Side-chain changes in a minibinder against a YdhG-like domain-containing protein

The binder covered a surface of the YdhG-like domain-containing protein formed mainly by strands and loops, where aromatic side chains lie among polar and charged ones. All structures and statements about binding here came from computation, not experiment.

Target sequence: MAQRYDTVDEYVASFPVEVQVKLQAMRATVRAAAPAAVELISYGMPTYKLHGRALVHFAGWTSYLSLYPTPAEDGTDGALERELRPYRATKATARFPLDRELPLPLVARIVEALLRQREDGLGS

Starting binder, 83 residues: QSEEELELKLDLFQKVFNALMAVAKSLKDKKDVTDYLKEAREELRNGGHFRGTKVKMSDKEVKKYIKMFKKFFKDNGYKVEDE

Modelled complex:
């Protein structure tokens, strides 16, 4: 599949202005939580790679932003899972409605959990 | 349907397929994409915005593209359970 955008800036600019604000907020939150990850466009969407592998993606849709993947339920603590559950569309997808404020602290905790799970394969 | 509308529907098709691929590549232990195909069905039906225009698929179009996605993932070694 050919990419339609070369940069995340171009991707964000393709949305309505009010969605751009929320996309930039999510972008900033993910970058702050995973500062070692490289930002790029992959699969036509903002992607953050760490050690040559995608850590997390996010995308804009008609009525929500989505984030892929969410951490596995058996790999999250109970407080995180309780907060994340209302946003789970599938086992690996979160959807954040555009008609309300994004839960940016939750997004940060999701990225932090993904980082921890990435390291579990190496032992702790 | 107009040429512009068809192009927008192809853009939606590509966006949904790309999201499926991103999720499928992120799966750790299982290559079961059944739940993500259900999500893709809803994404095609609900639609998206492209160049300021909302576009979505008819039920017939959704069925056609989901069948194509299922075949692609089955052919590439993913598990796809019956509906």
């Amino acid at each position: 599949m050919a990419q339609r955008y070369d940069t995340v800036d171009e991707y964000v600019a393709s949305f309505p202005v009010e969605v751009q604000v929320k996309l930039q907020a999510m972008r900033a939150t993910v970058r702050a939580a995973a500062p070692a990850a490289v930002e790029l466009i992959s699969y036509g969407m903002p992607t953050y790679k760490l050690h040559g592998r995608a850590l997390v993606h996010f995308a804009g849709w008609t009525s929500y932003l989505s984030l892929y993947p969410t951490p596995a339920e058996d790999g999250t603590d109970g407080a995180l899972e309780r907060e994340l559950r209302p946003y789970r569309a599938t086992k690996a997808t979160a959807r954040f409605p555009l008609d309300r404020e994004l839960p940016l602290p939750l997004v940060a905790r999701i990225v932090e959990a993904l980082l921890r799970q990435r390291e579990d394969g190496l032992g702790s | 349907q107009s040429e512009e509308e068809l192009e927008l529907k192809l853009d939606l098709f590509q966006k949904v397929f790309n999201a499926l691929m991103a999720v499928a590549k992120s799966l750790k232990d299982k290559k079961d994409v059944t739940d993500y195909l259900k999500e893709a069905r809803e994404e095609l039906r609900n639609g998206g915005h492209f160049r300021g225009t909302k576009v979505k698929m008819s039920d017939k179009e959704v069925k056609k593209y989901i069948k194509m996605f299922k075949k692609f993932f089955k052919d590439n070694g993913y598990k796809v359970e019956d509906e």

Target residues are labelled as such below; all others belong to the binder. Each variant was made from and compared with the current lead, initially the starting design.

A19L was predicted to weaken binding. In helix 1, alanine had rested against target W61, whereas leucine met target Y43, M45, H57 and Y68 in a different pose. The larger side chain may not have fitted the original arrangement.

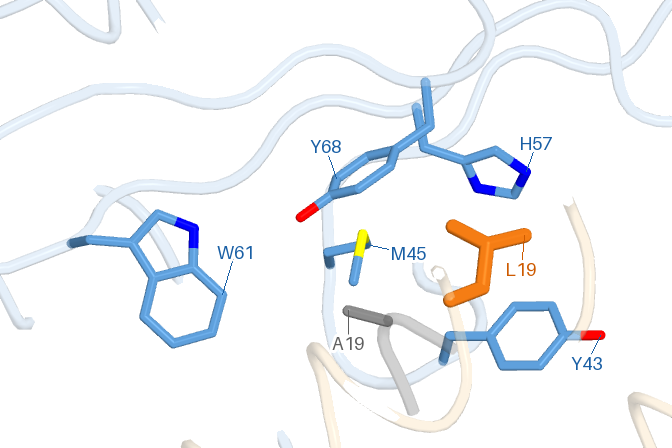
A19L with target Y43, M45, H57, W61 and Y68; close-ups show the old side chain in gray, the new in orange and target residues in blue. Throughout, dashed lines are the polar contacts of just the one model drawn; the description keeps to bonds found in a majority of the models.

L12A+F17E+E39N was predicted to bind far worse. Positions 12 and 17 of helix 1 had little or no target contact. In helix 2, asparagine replaced the packing of E39 against target T90 and R95, and its salt bridge to the latter, with a hydrogen bond to that arginine. Either the lost charge or the removal of hydrophobic support within the binder could have been responsible.

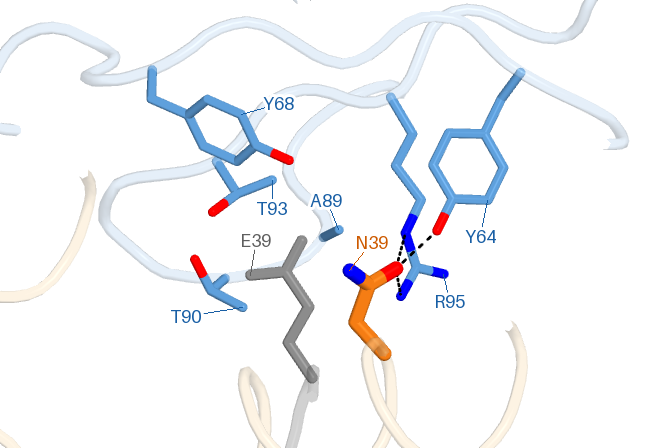
E39N with target T90, T93 and R95.

A22K+V23I+E43L+N46P was expected to be a far weaker binder. A22 had contacted target Y43 and H57, V23 target Y68, and E43 target W61 and R95, but the variant could not be placed reliably. Lysine among aromatic rings and proline in helix 2 were both plausible liabilities.

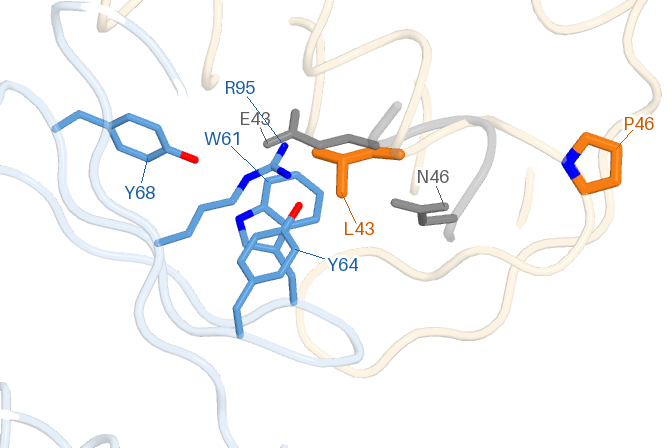
E43L and N46P laid onto the earlier pose, with target W61, Y64, Y68 and R95.

D11S+K15L+E42D was predicted to diminish binding. Serine lost the salt bridge to target R4, and leucine stayed against target W61 but could not replace lysine's hydrogen bond to the target G60 backbone. D42 took over the salt bridge to target R95 from E43. New contacts with target A2 and T62 apparently did not offset the polar losses in helix 1.

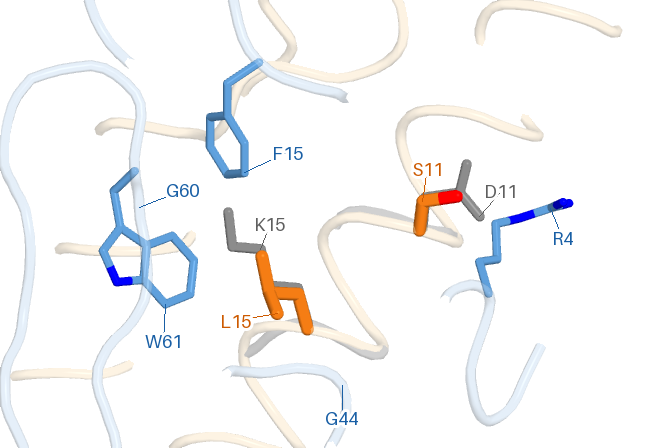
K15L and D11S with target R4, G60 and W61.

M21P was predicted to weaken binding greatly. Methionine had lain against target Y43, and no dependable pose emerged after the change. Proline lacks a backbone amide hydrogen and probably disrupted helix 1 as well as removing that contact.

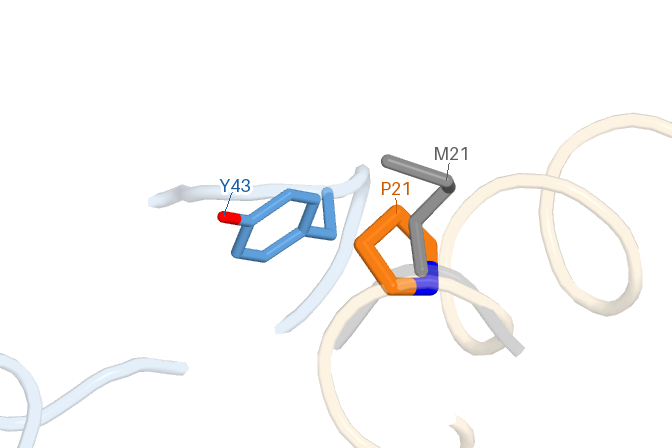
M21P beside target Y43.

K15A+V16M+N18R was predicted to bind much worse. K15 and V16 had both touched target W61, and N18 target Y43, while the variant's placement was uncertain. Alanine could not have kept lysine's bond to target G60, although that loss was not tested alone.

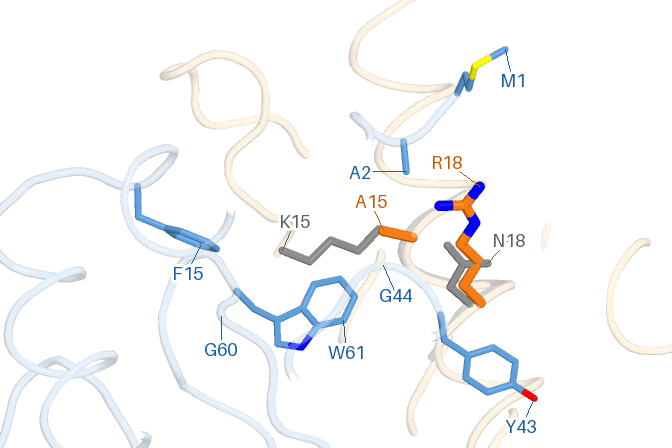
N18R and K15A with target Y43, G60 and W61.

For K25L+Y36F+E39R, the prediction was far weaker binding. K25 had only grazed target Y43, Y36 had covered target T90 and A92, and E39 had paired with target R95. No trustworthy pose resulted, so repulsion between R39 and the target arginine remained only a possible cause.

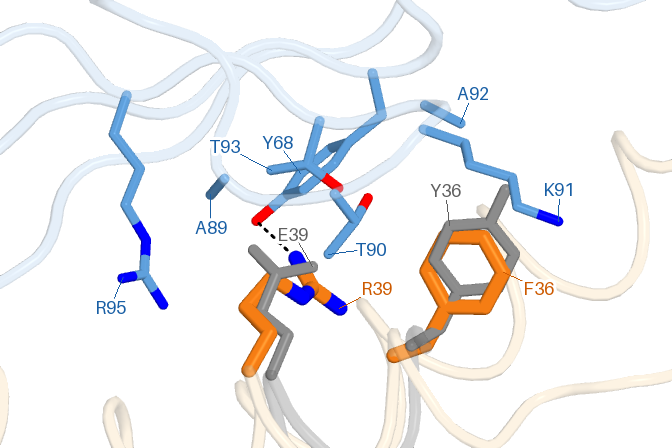
E39R and Y36F with target T90, A92 and R95.

N18W was predicted to leave binding about the same. Like asparagine, tryptophan leaned on target Y43, so its larger ring found no additional partner. Elsewhere, E43 lost its salt bridge to target R95. The change was not kept.

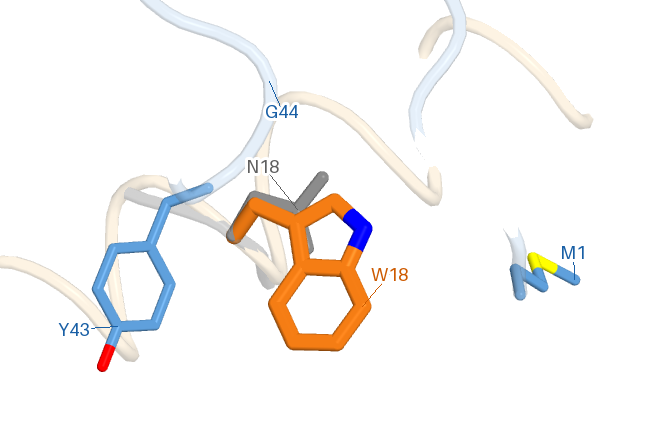
N18W with target M1, Y43 and G44.

K15F+A22N+D35Q was predicted to diminish binding sharply. D35 had scarcely reached target T90, but the other changes removed the amine that bonded to target G60 and put a polar amide where alanine had met target Y43 and H57. Without a reliable pose, either explanation was tentative.

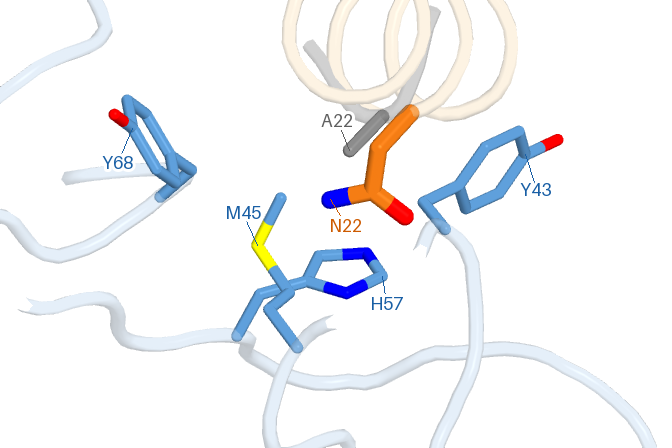
A22N laid onto the earlier pose, with target Y43, M45, H57 and Y68.

A19V was predicted to strengthen binding and became the current lead. Valine retained alanine's contact with target W61 and added target M45 and Y68. E43 exchanged its salt bridge to target R95 for a hydrogen bond to target Y68. Contacts also formed with target T62 and T90, while those with target H57 and P69 lapsed. Valine seemed to fill a hydrophobic space that leucine could not occupy without shifting the binder.

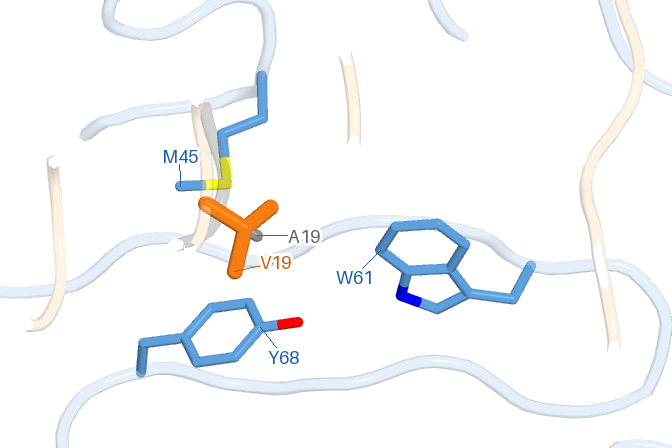
A19V with target M45, W61 and Y68.

A22I was predicted to bind worse. Isoleucine reached beyond target Y43 to target M45 and H57, but V19 lost target M45, D35 lost target T90, and E43 lost its bond to target Y68. The added bulk may have gained local packing at the expense of fit elsewhere.

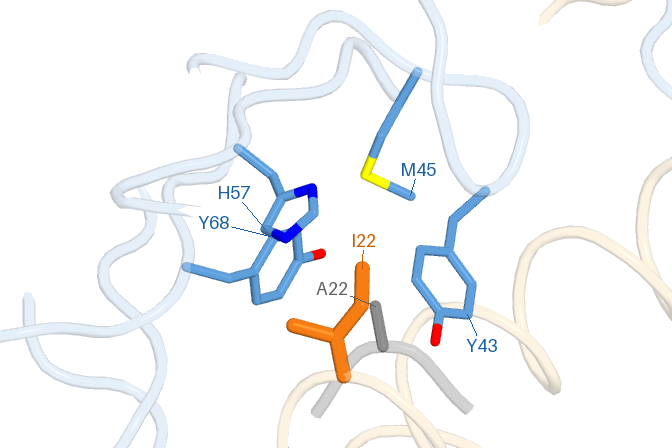
A22I with target Y43, M45, H57 and Y68.

E7K+E43D+G48A was predicted to boost binding, and all three changes were carried forward. The shorter D43 remained against target W61, hydrogen-bonded to target Y64 instead of target Y68, and formed a salt bridge with target R95, which E39 gave up while bonding to target T93. K15 gained a bond to target Y11. Position 7 made no lasting contact, and A48 in strand 1 kept glycine's backbone bond to target T62. The contacts pointed toward D43, but its contribution was not isolated.

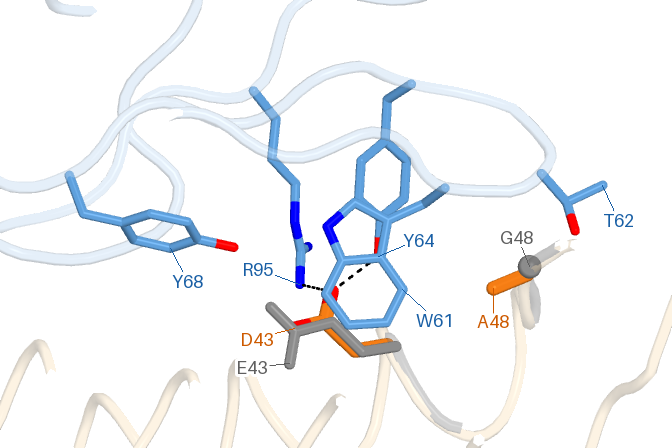
E43D and G48A with target W61, T62, Y64, Y68 and R95.

A22I+V23T+S26Y was expected to bind about as well as the current lead and was not retained. In helix 1, I22 added target M45, T23 added target A92, and Y26 lay against target P69 and A92, where serine had only brushed the proline. V19 again lost target M45. Given the earlier result for A22I alone, the other changes may have offset a cost of isoleucine.

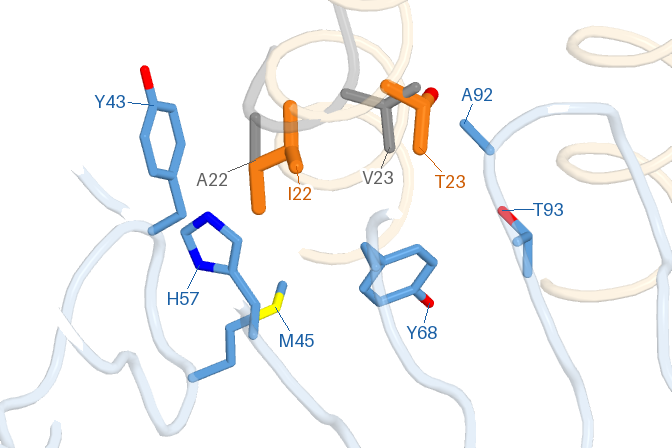
A22I and V23T with target Y43, M45, H57, Y68 and A92.

K15R+V19M+E39R was predicted to bind far worse. R15 kept target G60 and W61 but lost the bond to target Y11. M19 touched only target M45, giving up valine's aromatic partners, and R39 brought a positive charge close to target R95 while losing the bond to target T93. Poorer packing and repulsion could both have contributed.

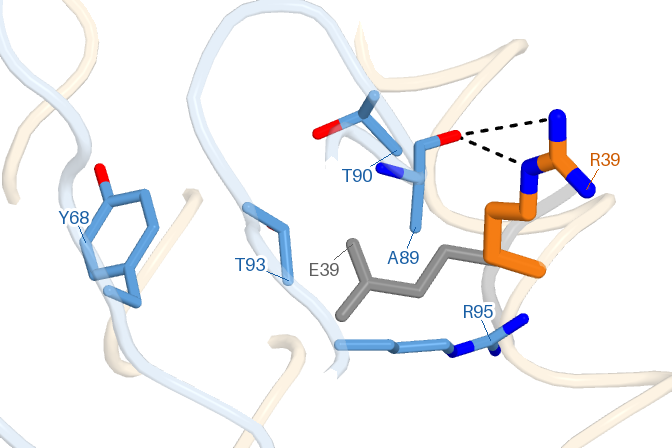
E39R with target A89, T90, T93 and R95.

With N46A, predicted binding was essentially unchanged, and the current lead stood. At the end of helix 2, alanine lost asparagine's side-chain hydrogen bonds to target T62 and S63 but kept the backbone bond to target T62 and the contact with target Y64. Those side-chain bonds apparently added little.

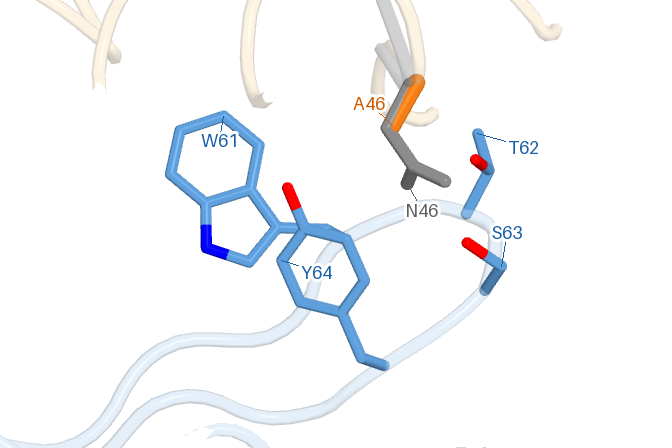
N46A with target W61, T62, S63 and Y64.

D29E was predicted to bind about equally well and was not adopted. Neither acid at this loop position made sustained contact with the target, consistent with a neutral result.

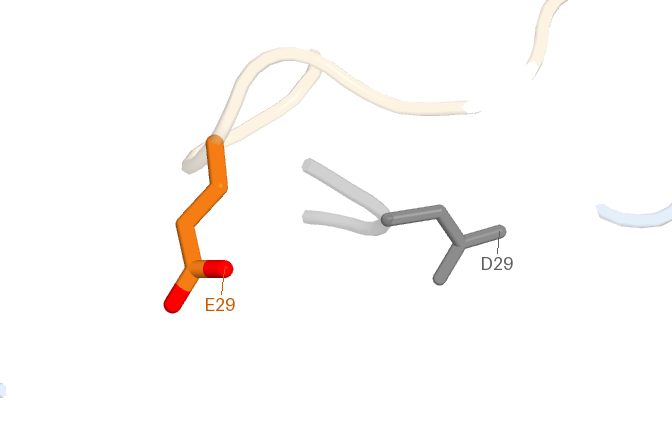
D29E, with the old binder laid onto the new pose and no target residue near enough to draw.

V23T+A24M+S26Y+F73L was expected to be a stronger binder and became the current lead. T23 preserved the contact with target Y68, and Y26 again covered target P69 and A92, nonpolar surfaces suited to an aromatic ring. D32 gained a salt bridge to target K91 and N18 a bond to the target Y43 backbone, while Y36 left target T90 and A92 and V19 left target M45. Neither M24 nor L73, in helix 3, steadily touched the target, though they may have adjusted the binder's internal packing. No single change could be credited.

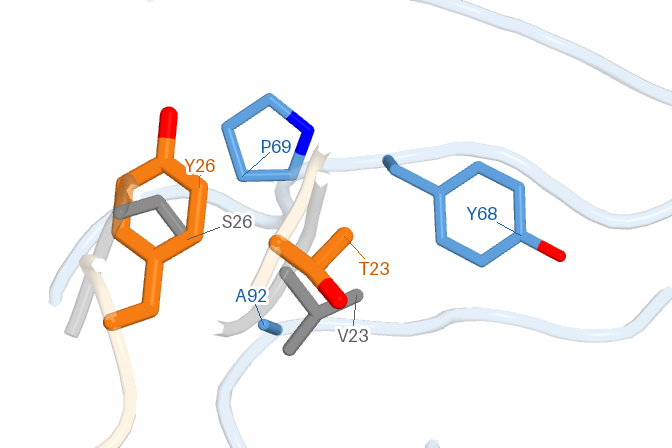
S26Y and V23T with target Y68, P69 and A92, the old binder laid onto the new pose.

This design, carrying E7K+A19V+V23T+A24M+S26Y+E43D+G48A+F73L, was the best overall. It was predicted to bind far better than the start, with a confidently modelled interface.

Final binder: QSEEELKLKLDLFQKVFNVLMATMKYLKDKKDVTDYLKEAREDLRNGAHFRGTKVKMSDKEVKKYIKMFKKFLKDNGYKVEDE

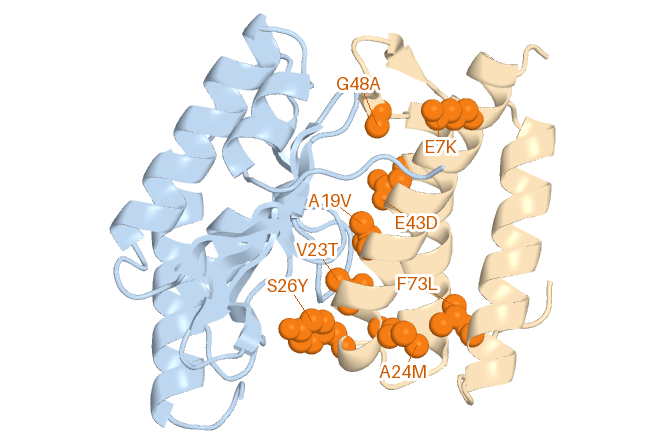
The final complex, with the target in pale blue, the binder in pale orange and side chains that differ from the start as orange spheres.

The predictions favored a first helix fitted closely to target Y43, W61 and Y68, with valine at position 19, the only gain traced to a single change, and small alanine at position 22. Lysine at position 15 combined packing with hydrogen bonds to target Y11 and G60, and tyrosine at position 26 extended the best design over target P69 and A92. On helix 2, they favored acidic side chains, with E39, E42 and D43 around target R95 and D32 beside target K91. Positions 46 to 48 held target T62 largely through their backbone, and positions 18, 29 and 46 tolerated the single replacements tried.

The predictions argued against proline within helix 1, leucine at position 19 and isoleucine alone at position 22. Every variant that replaced K15 or E39 was also predicted to bind worse, so both appeared worth keeping, although neither was changed on its own.